# Side-chain replacements in a nanobody against a SUKH superfamily protein

Target, a SUKH superfamily protein from Armatimonas rosea (possibly one domain): MRYYEFGHDGGGNPICFDANDNCKIVWLDHEESFRSVWVNDHITEFAACLAALQDAFDGFEAAVGDTDALWDEGFEPERYEQLTAAFARIDEKTLTQGFWPYILDDFRPR

Starting nanobody: QVQLVESGGGLVQAEGSLRLSCLVSGDVSSTAMMGWYRQAPGKQREFVARIMGAFNIEYADSVRGRFTISKDNSKKTLYLQMGSLQPEDTAVYYCRLRSGGSYWGQGTQVTVSS

The site combines target helices, bearing Phe57, Trp71 and several acidic residues, with neighbouring strands and a glycine-rich loop beginning at Asp9. Numbering is sequential along each chain, not by an antibody scheme. Every structure and binding effect here is computed, not measured. Each mutant is compared with the parent sequence, meaning the best design so far.

## p.Arg96Leu

What happens when leucine replaces this CDR3 arginine?

Result: The mutant ranks far worse, and the model cannot place it reliably. Arg96 forms salt bridges with target Asp68 and Asp72 and lies against Trp71. Leucine cannot pair with acids, which probably explains the loss.

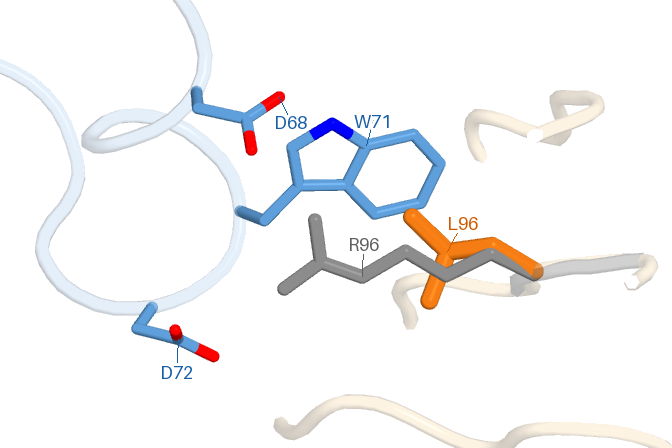
p.Arg96Leu overlaid on the parent's pose near Asp68, Trp71 and Asp72, with the old side chain gray, the new one orange and target residues blue. The close-ups each come from a single predicted structure, whose polar contacts are dashed; some don't hold up in repeat predictions, and the text doesn't count them.

## p.Ser102Ala

How does removing a CDR3 hydroxyl affect the prediction?

Result: Computed binding holds steady. Ser102 only grazes target Trp71 and Asp72, while alanine rests against Trp71. The hydroxyl appears dispensable, and the starting design remains the parent sequence.

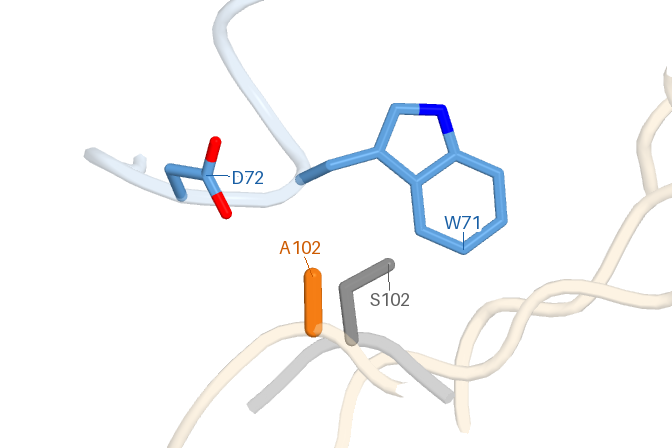
p.Ser102Ala beside target Trp71 and Asp72.

## p.Met33Ser

What follows from shortening this CDR1 side chain?

Result: The ranking is about the same. Met33 leans on target Trp71, which serine scarcely reaches. Binder Met52 gains contact with target Leu70 and Trp71, perhaps compensating.

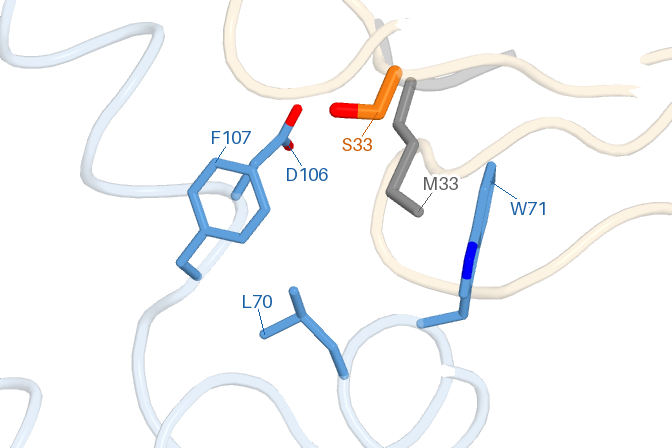
p.Met33Ser near target Leu70, Trp71, Asp106 and Phe107.

## p.Asn56Phe + p.Glu58Lys

How does CDR2 fare with an added ring and a reversed charge?

Result: The pair is expected to enhance affinity, and this mutant becomes the parent sequence. Asn56 hydrogen-bonds to target Gln54 and touches Phe57; phenylalanine gives up that bond but nestles among Leu50, Leu53, Gln54 and Phe57. Glu58 sits near the like charge of target Glu61, whereas lysine forms a salt bridge with it. Binder Arg50 also pairs with Glu61, leaving target Thr67. Better hydrophobic burial and charge matching are both plausible causes, but neither replacement is tested alone.

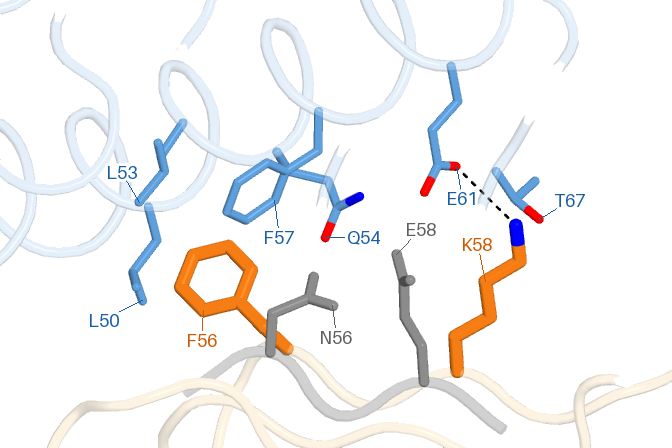
p.Asn56Phe + p.Glu58Lys with target Leu50, Leu53, Gln54, Phe57 and Glu61.

## p.Met33Ile + p.Arg96Lys

What do two conservative replacements in CDR1 and CDR3 do?

Result: By the model, this mutant is far less likely to bind, and its placement is uncertain. In the parent sequence, Met33 touches target Leu70 and Trp71, and Arg96 bridges Asp68 and Asp72. Lysine keeps the charge but lacks arginine's broad, flat hydrogen-bonding group. That may matter, although branched isoleucine could also be responsible.

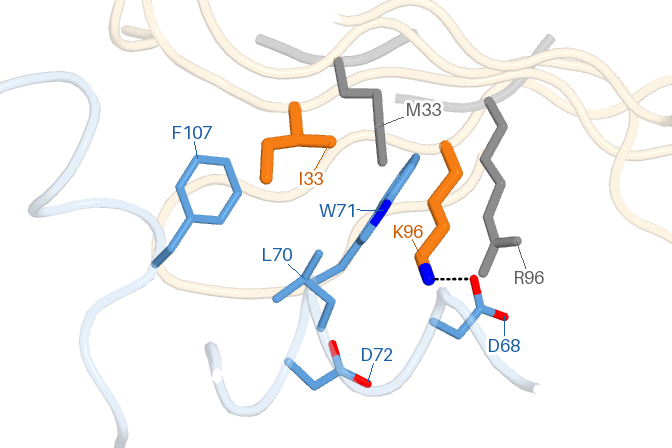
p.Met33Ile + p.Arg96Lys near target Asp68, Leu70, Trp71 and Asp72.

## p.Gly100Asn

What is the effect of giving this CDR3 glycine a polar side chain?

Result: The prediction hardly moves. Gly100 only brushes target Arg110, and asparagine finds no lasting partner, suggesting a position at the fringe of the interface.

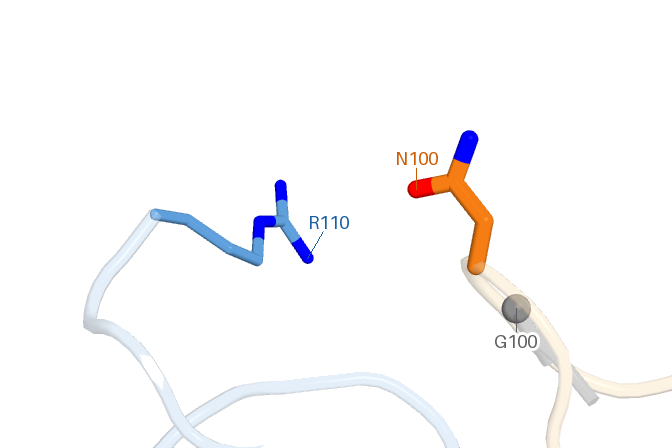
p.Gly100Asn near target Arg110.

## p.Gly101Leu

How does leucine fare at the next CDR3 glycine?

Result: It ranks level with the parent sequence. Both residues merely skim target Trp71 and Asp72, so the added hydrophobic surface apparently goes unused. Binder Arg96 loses its bridge to Asp72 amid other shifts, without an evident penalty.

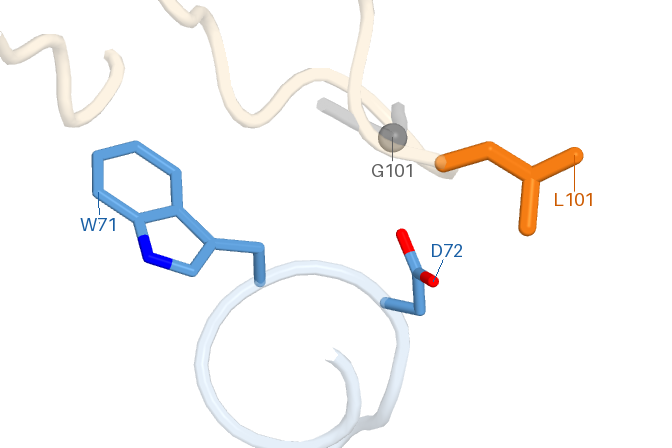
p.Gly101Leu near target Trp71 and Asp72.

## p.Arg96His

What happens with histidine at this CDR3 position?

Result: Computed binding goes down sharply, and no dependable pose emerges. Histidine is shorter than arginine and mostly neutral, so it probably cannot sustain the salt bridges to target Asp68 and Asp72. Together with the leucine mutant, this suggests that reach and charge matter here.

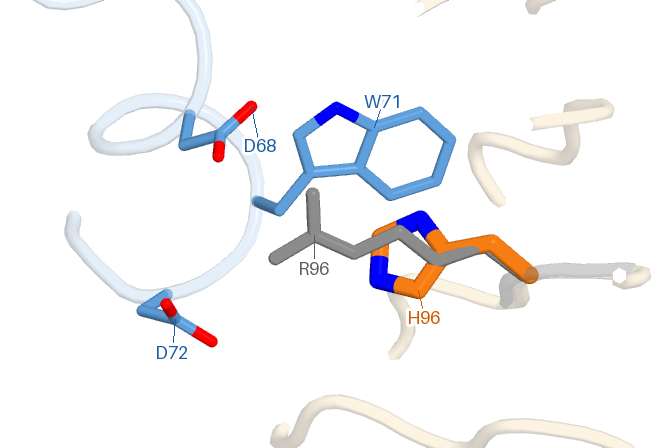
p.Arg96His overlaid on the parent's pose beside target Asp68, Trp71 and Asp72.

## p.Arg98Phe

What does an aromatic ring do in place of the other CDR3 arginine?

Result: The mutant comes out far behind in the prediction, with no trustworthy docking arrangement. Arg98 hydrogen-bonds to the backbone of target Leu70, Glu73 and Asp106, forms a salt bridge with Asp106, and lies against Trp71 and Phe107. Phenylalanine might suit those rings but can supply none of the polar bonds.

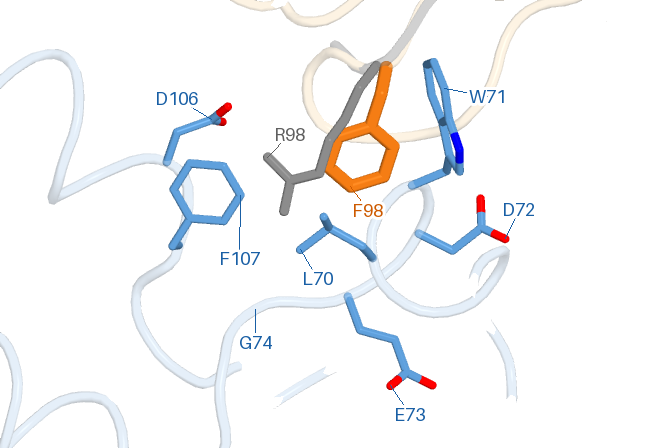
p.Arg98Phe overlaid on the parent's pose near target Leu70, Trp71, Glu73, Asp106 and Phe107.

## p.Arg98Trp

How does tryptophan, a ring with a hydrogen-bond donor, fare there?

Result: It is expected to reduce affinity greatly, and its pose is also unresolved. A rigid, uncharged indole seems a poor substitute for a flexible cation reaching the target's backbone oxygens and Asp106.

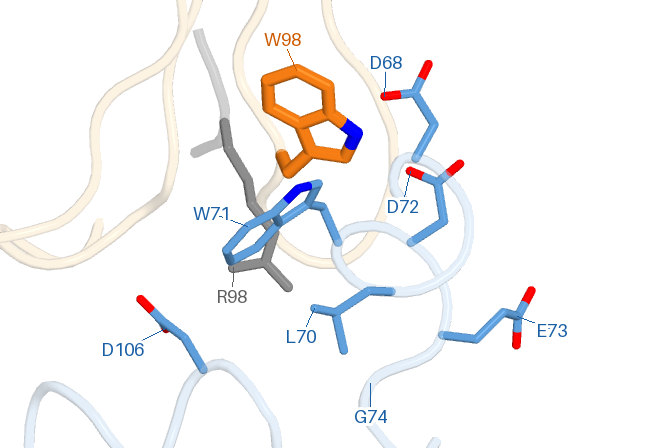
p.Arg98Trp near target Leu70, Trp71, Glu73 and Asp106.

## p.Ser30Ala

What follows from removing this CDR1 hydroxyl?

Result: Predicted affinity is essentially unchanged. Ser30 hydrogen-bonds to target Asp9 and Asn13, which alanine only grazes. Those bonds may be worth little, or a backbone hydrogen bond gained between binder Asn73 and target Gly11 may offset them.

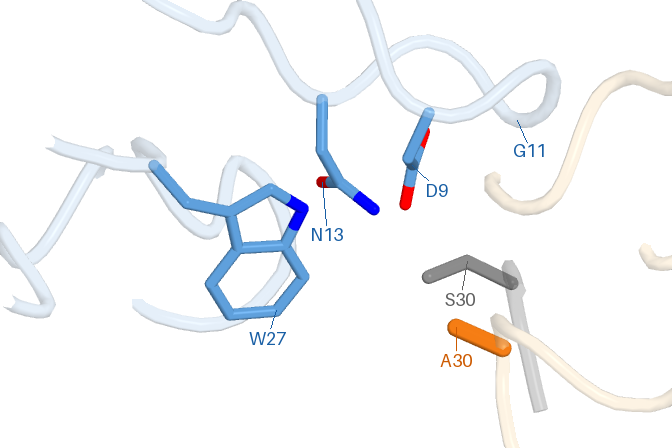
p.Ser30Ala beside target Asp9, Gly11 and Asn13.

## p.Met33Leu + p.Phe56Asn

What happens when leucine enters CDR1 and position 56 reverts to asparagine?

Result: The mutant ranks worse. Leu33 keeps methionine's contacts with target Leu70 and Trp71. Asn56 retains Phe57 but loses the ring's contacts with target Leu50, Leu53 and Gln54, and binder Phe55 loses touch with target Phe46. Thinner hydrophobic packing is the likelier cause, though the two replacements are not separated.

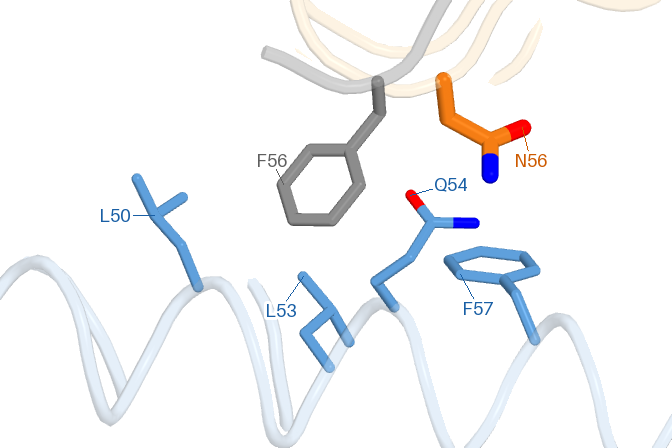
The p.Phe56Asn replacement with target Leu50, Leu53, Gln54 and Phe57.

## p.Gly53Glu + p.Arg98Lys

How does an acid in CDR2 combine with lysine in CDR3?

Result: The prediction is a draw, so neither is carried forward. Gly53 makes a backbone hydrogen bond with target Asp9; glutamate instead touches Asp9 and Ile103, bringing like charges together. Lys98 loses arginine's salt bridge but still bonds to the target backbone, at Leu70, Trp71 and Asp106. A flexible cation therefore seems acceptable at 98, although opposing effects could be cancelling.

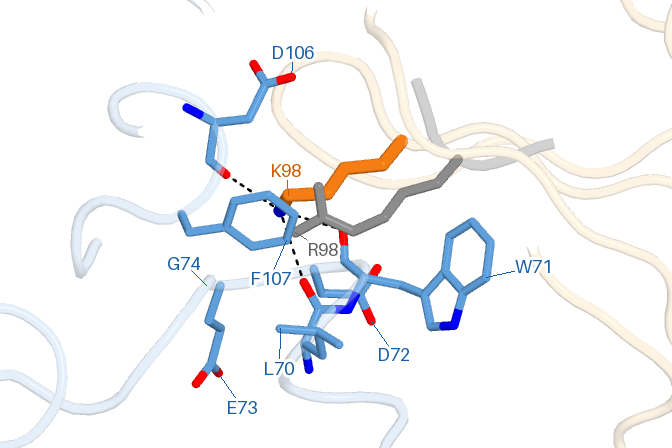
The p.Arg98Lys replacement near target Leu70, Trp71, Glu73, Asp106 and Phe107.

## p.Ser102Arg

What does another positive charge in CDR3 do?

Result: By the model, the mutant is about as likely to bind as the parent sequence. Ser102 touches target Trp71 and bonds through its backbone to Asp72, while arginine forms a salt bridge with Asp72. Losses elsewhere, including the bond from binder Tyr37 to target Asp68, may balance that gain.

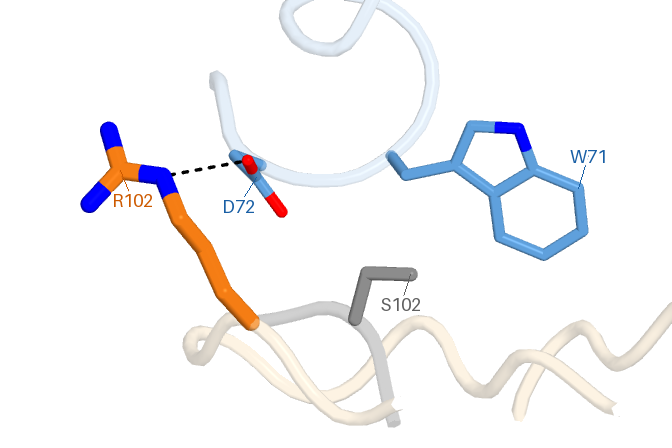
p.Ser102Arg beside target Trp71 and Asp72.

## p.Phe55Ser + p.Ser102Gln

How do serine in CDR2 and glutamine in CDR3 fare together?

Result: Computed binding goes down. Phe55 fits against target Phe46 and Leu50, whereas serine only skims Leu50 and Gln54. Gln102 hydrogen-bonds to target Asp72, and binder Arg96 loses its bridge to that acid. Since position 102 tolerates alanine and arginine, the missing ring is the stronger suspect, though it is not isolated.

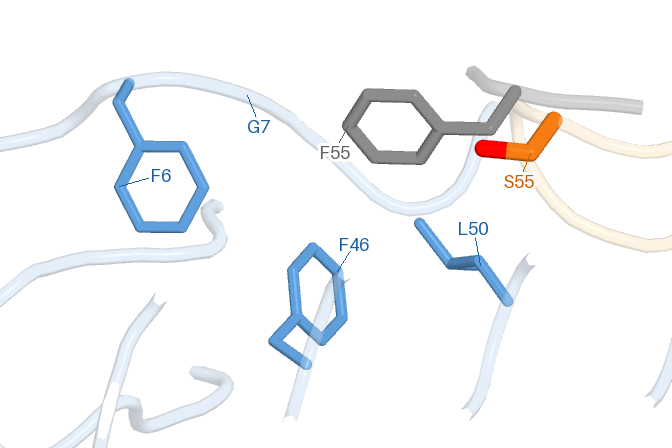
The p.Phe55Ser replacement near target Phe46 and Leu50.

## p.Ser30Tyr + p.Gly35Thr

What is the effect of enlarging two small CDR1 residues?

Result: The mutant ranks far worse and has no convincing bound pose. Ser30 bonds to target Asp9 and Asn13, and Gly35 just reaches Trp71. Alanine is tolerated at 30, so crowding by either newcomer seems likelier than lost hydrogen bonds, but no contacts are available to confirm it.

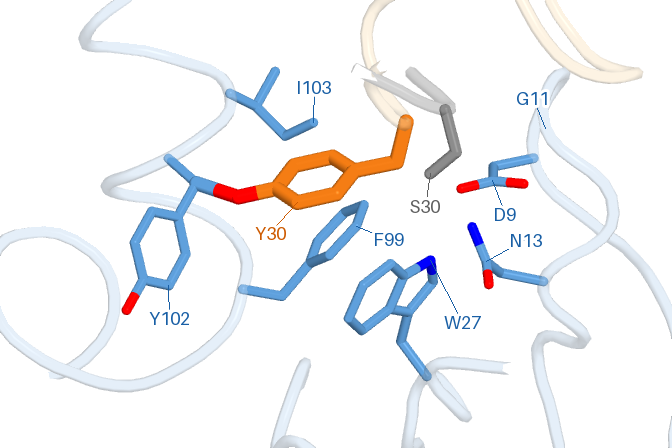
The p.Ser30Tyr replacement near target Asp9, Gly11, Asn13 and Trp27.

## p.Gly53Leu

What happens when this CDR2 glycine becomes leucine?

Result: The mutant comes out ahead in the prediction and becomes the parent sequence. Glycine's backbone bond to target Asp9 gives way to leucine's side-chain contact with Asp9 and Phe99. Leucine probably fills spare space beside the aromatic ring, without the charge repulsion that glutamate brings to this position.

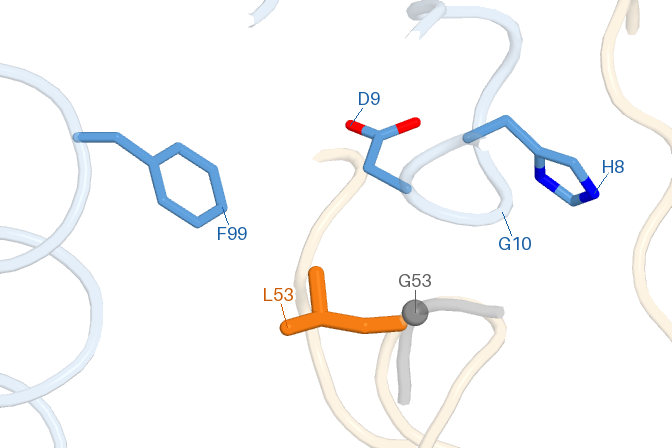
p.Gly53Leu with target His8, Asp9, Gly10 and Phe99.

## p.Thr31Gly + p.Arg50Asn

What follows from shortening one side chain each in CDR1 and CDR2?

Result: The pair is expected to reduce affinity substantially. Thr31 rests on target Asp9 and Ile103, while glycine scarcely meets Asp9. Asn50 keeps arginine's contact with target Trp71 but not its salt bridge to Glu61. Binder Arg98 also loses its hold on target Glu73 and Phe107. Either replacement, or both, could account for the drop.

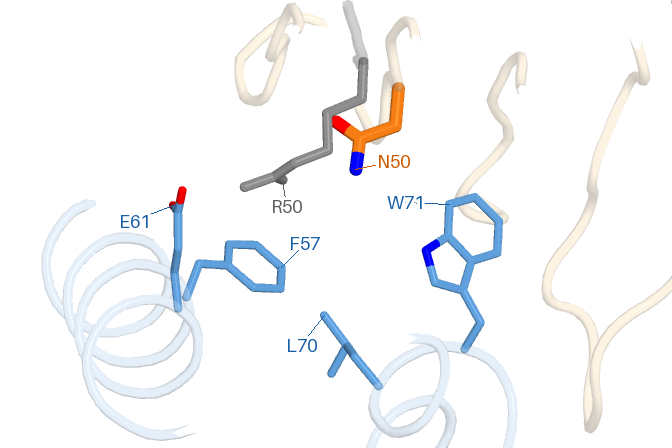
The p.Arg50Asn replacement near target Phe57, Glu61, Leu70 and Trp71.

## What this target wants from a binder

The best design carries p.Gly53Leu + p.Asn56Phe + p.Glu58Lys. It ranks far better than the starting nanobody, and its predicted interface is moderately confident.

Final sequence: QVQLVESGGGLVQAEGSLRLSCLVSGDVSSTAMMGWYRQAPGKQREFVARIMLAFFIKYADSVRGRFTISKDNSKKTLYLQMGSLQPEDTAVYYCRLRSGGSYWGQGTQVTVSS

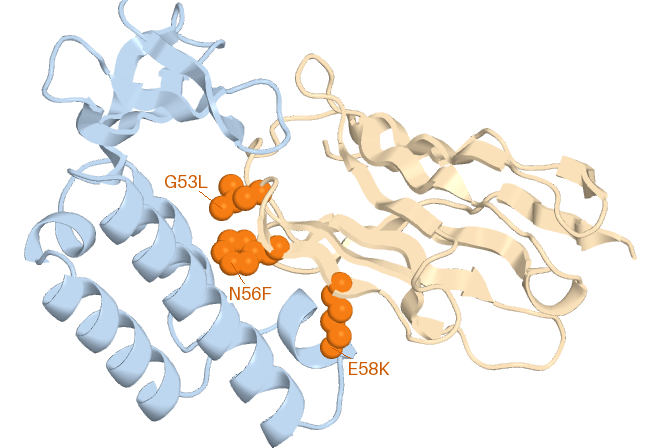
The final complex, with the target pale blue, the binder pale orange and side chains that differ from the start as orange spheres.

The predictions favor positive side chains in CDR3 around target Trp71. Binder position 96 does best as arginine, facing Asp68 and Asp72. Position 98 needs a flexible cation that reaches the target backbone: arginine, or possibly lysine.

In CDR2, they favor a hydrophobic cluster, with binder Leu53 against target Phe99, Phe55 against Phe46 and Leu50, and Phe56 along the helix from Leu50 to Phe57. Binder Arg50 and Lys58 complement target Glu61. Of these, only Leu53 is supported by a single replacement.

The predictions argue against leucine or histidine at binder position 96 and rings at 98. Less certainly, they disfavor small polar residues at 55 and 56, enlarging 30 and 35 together, and shortening 31 and 50 together. The replacements tried singly at 100 to 102 make little computed difference, even when they add a salt bridge.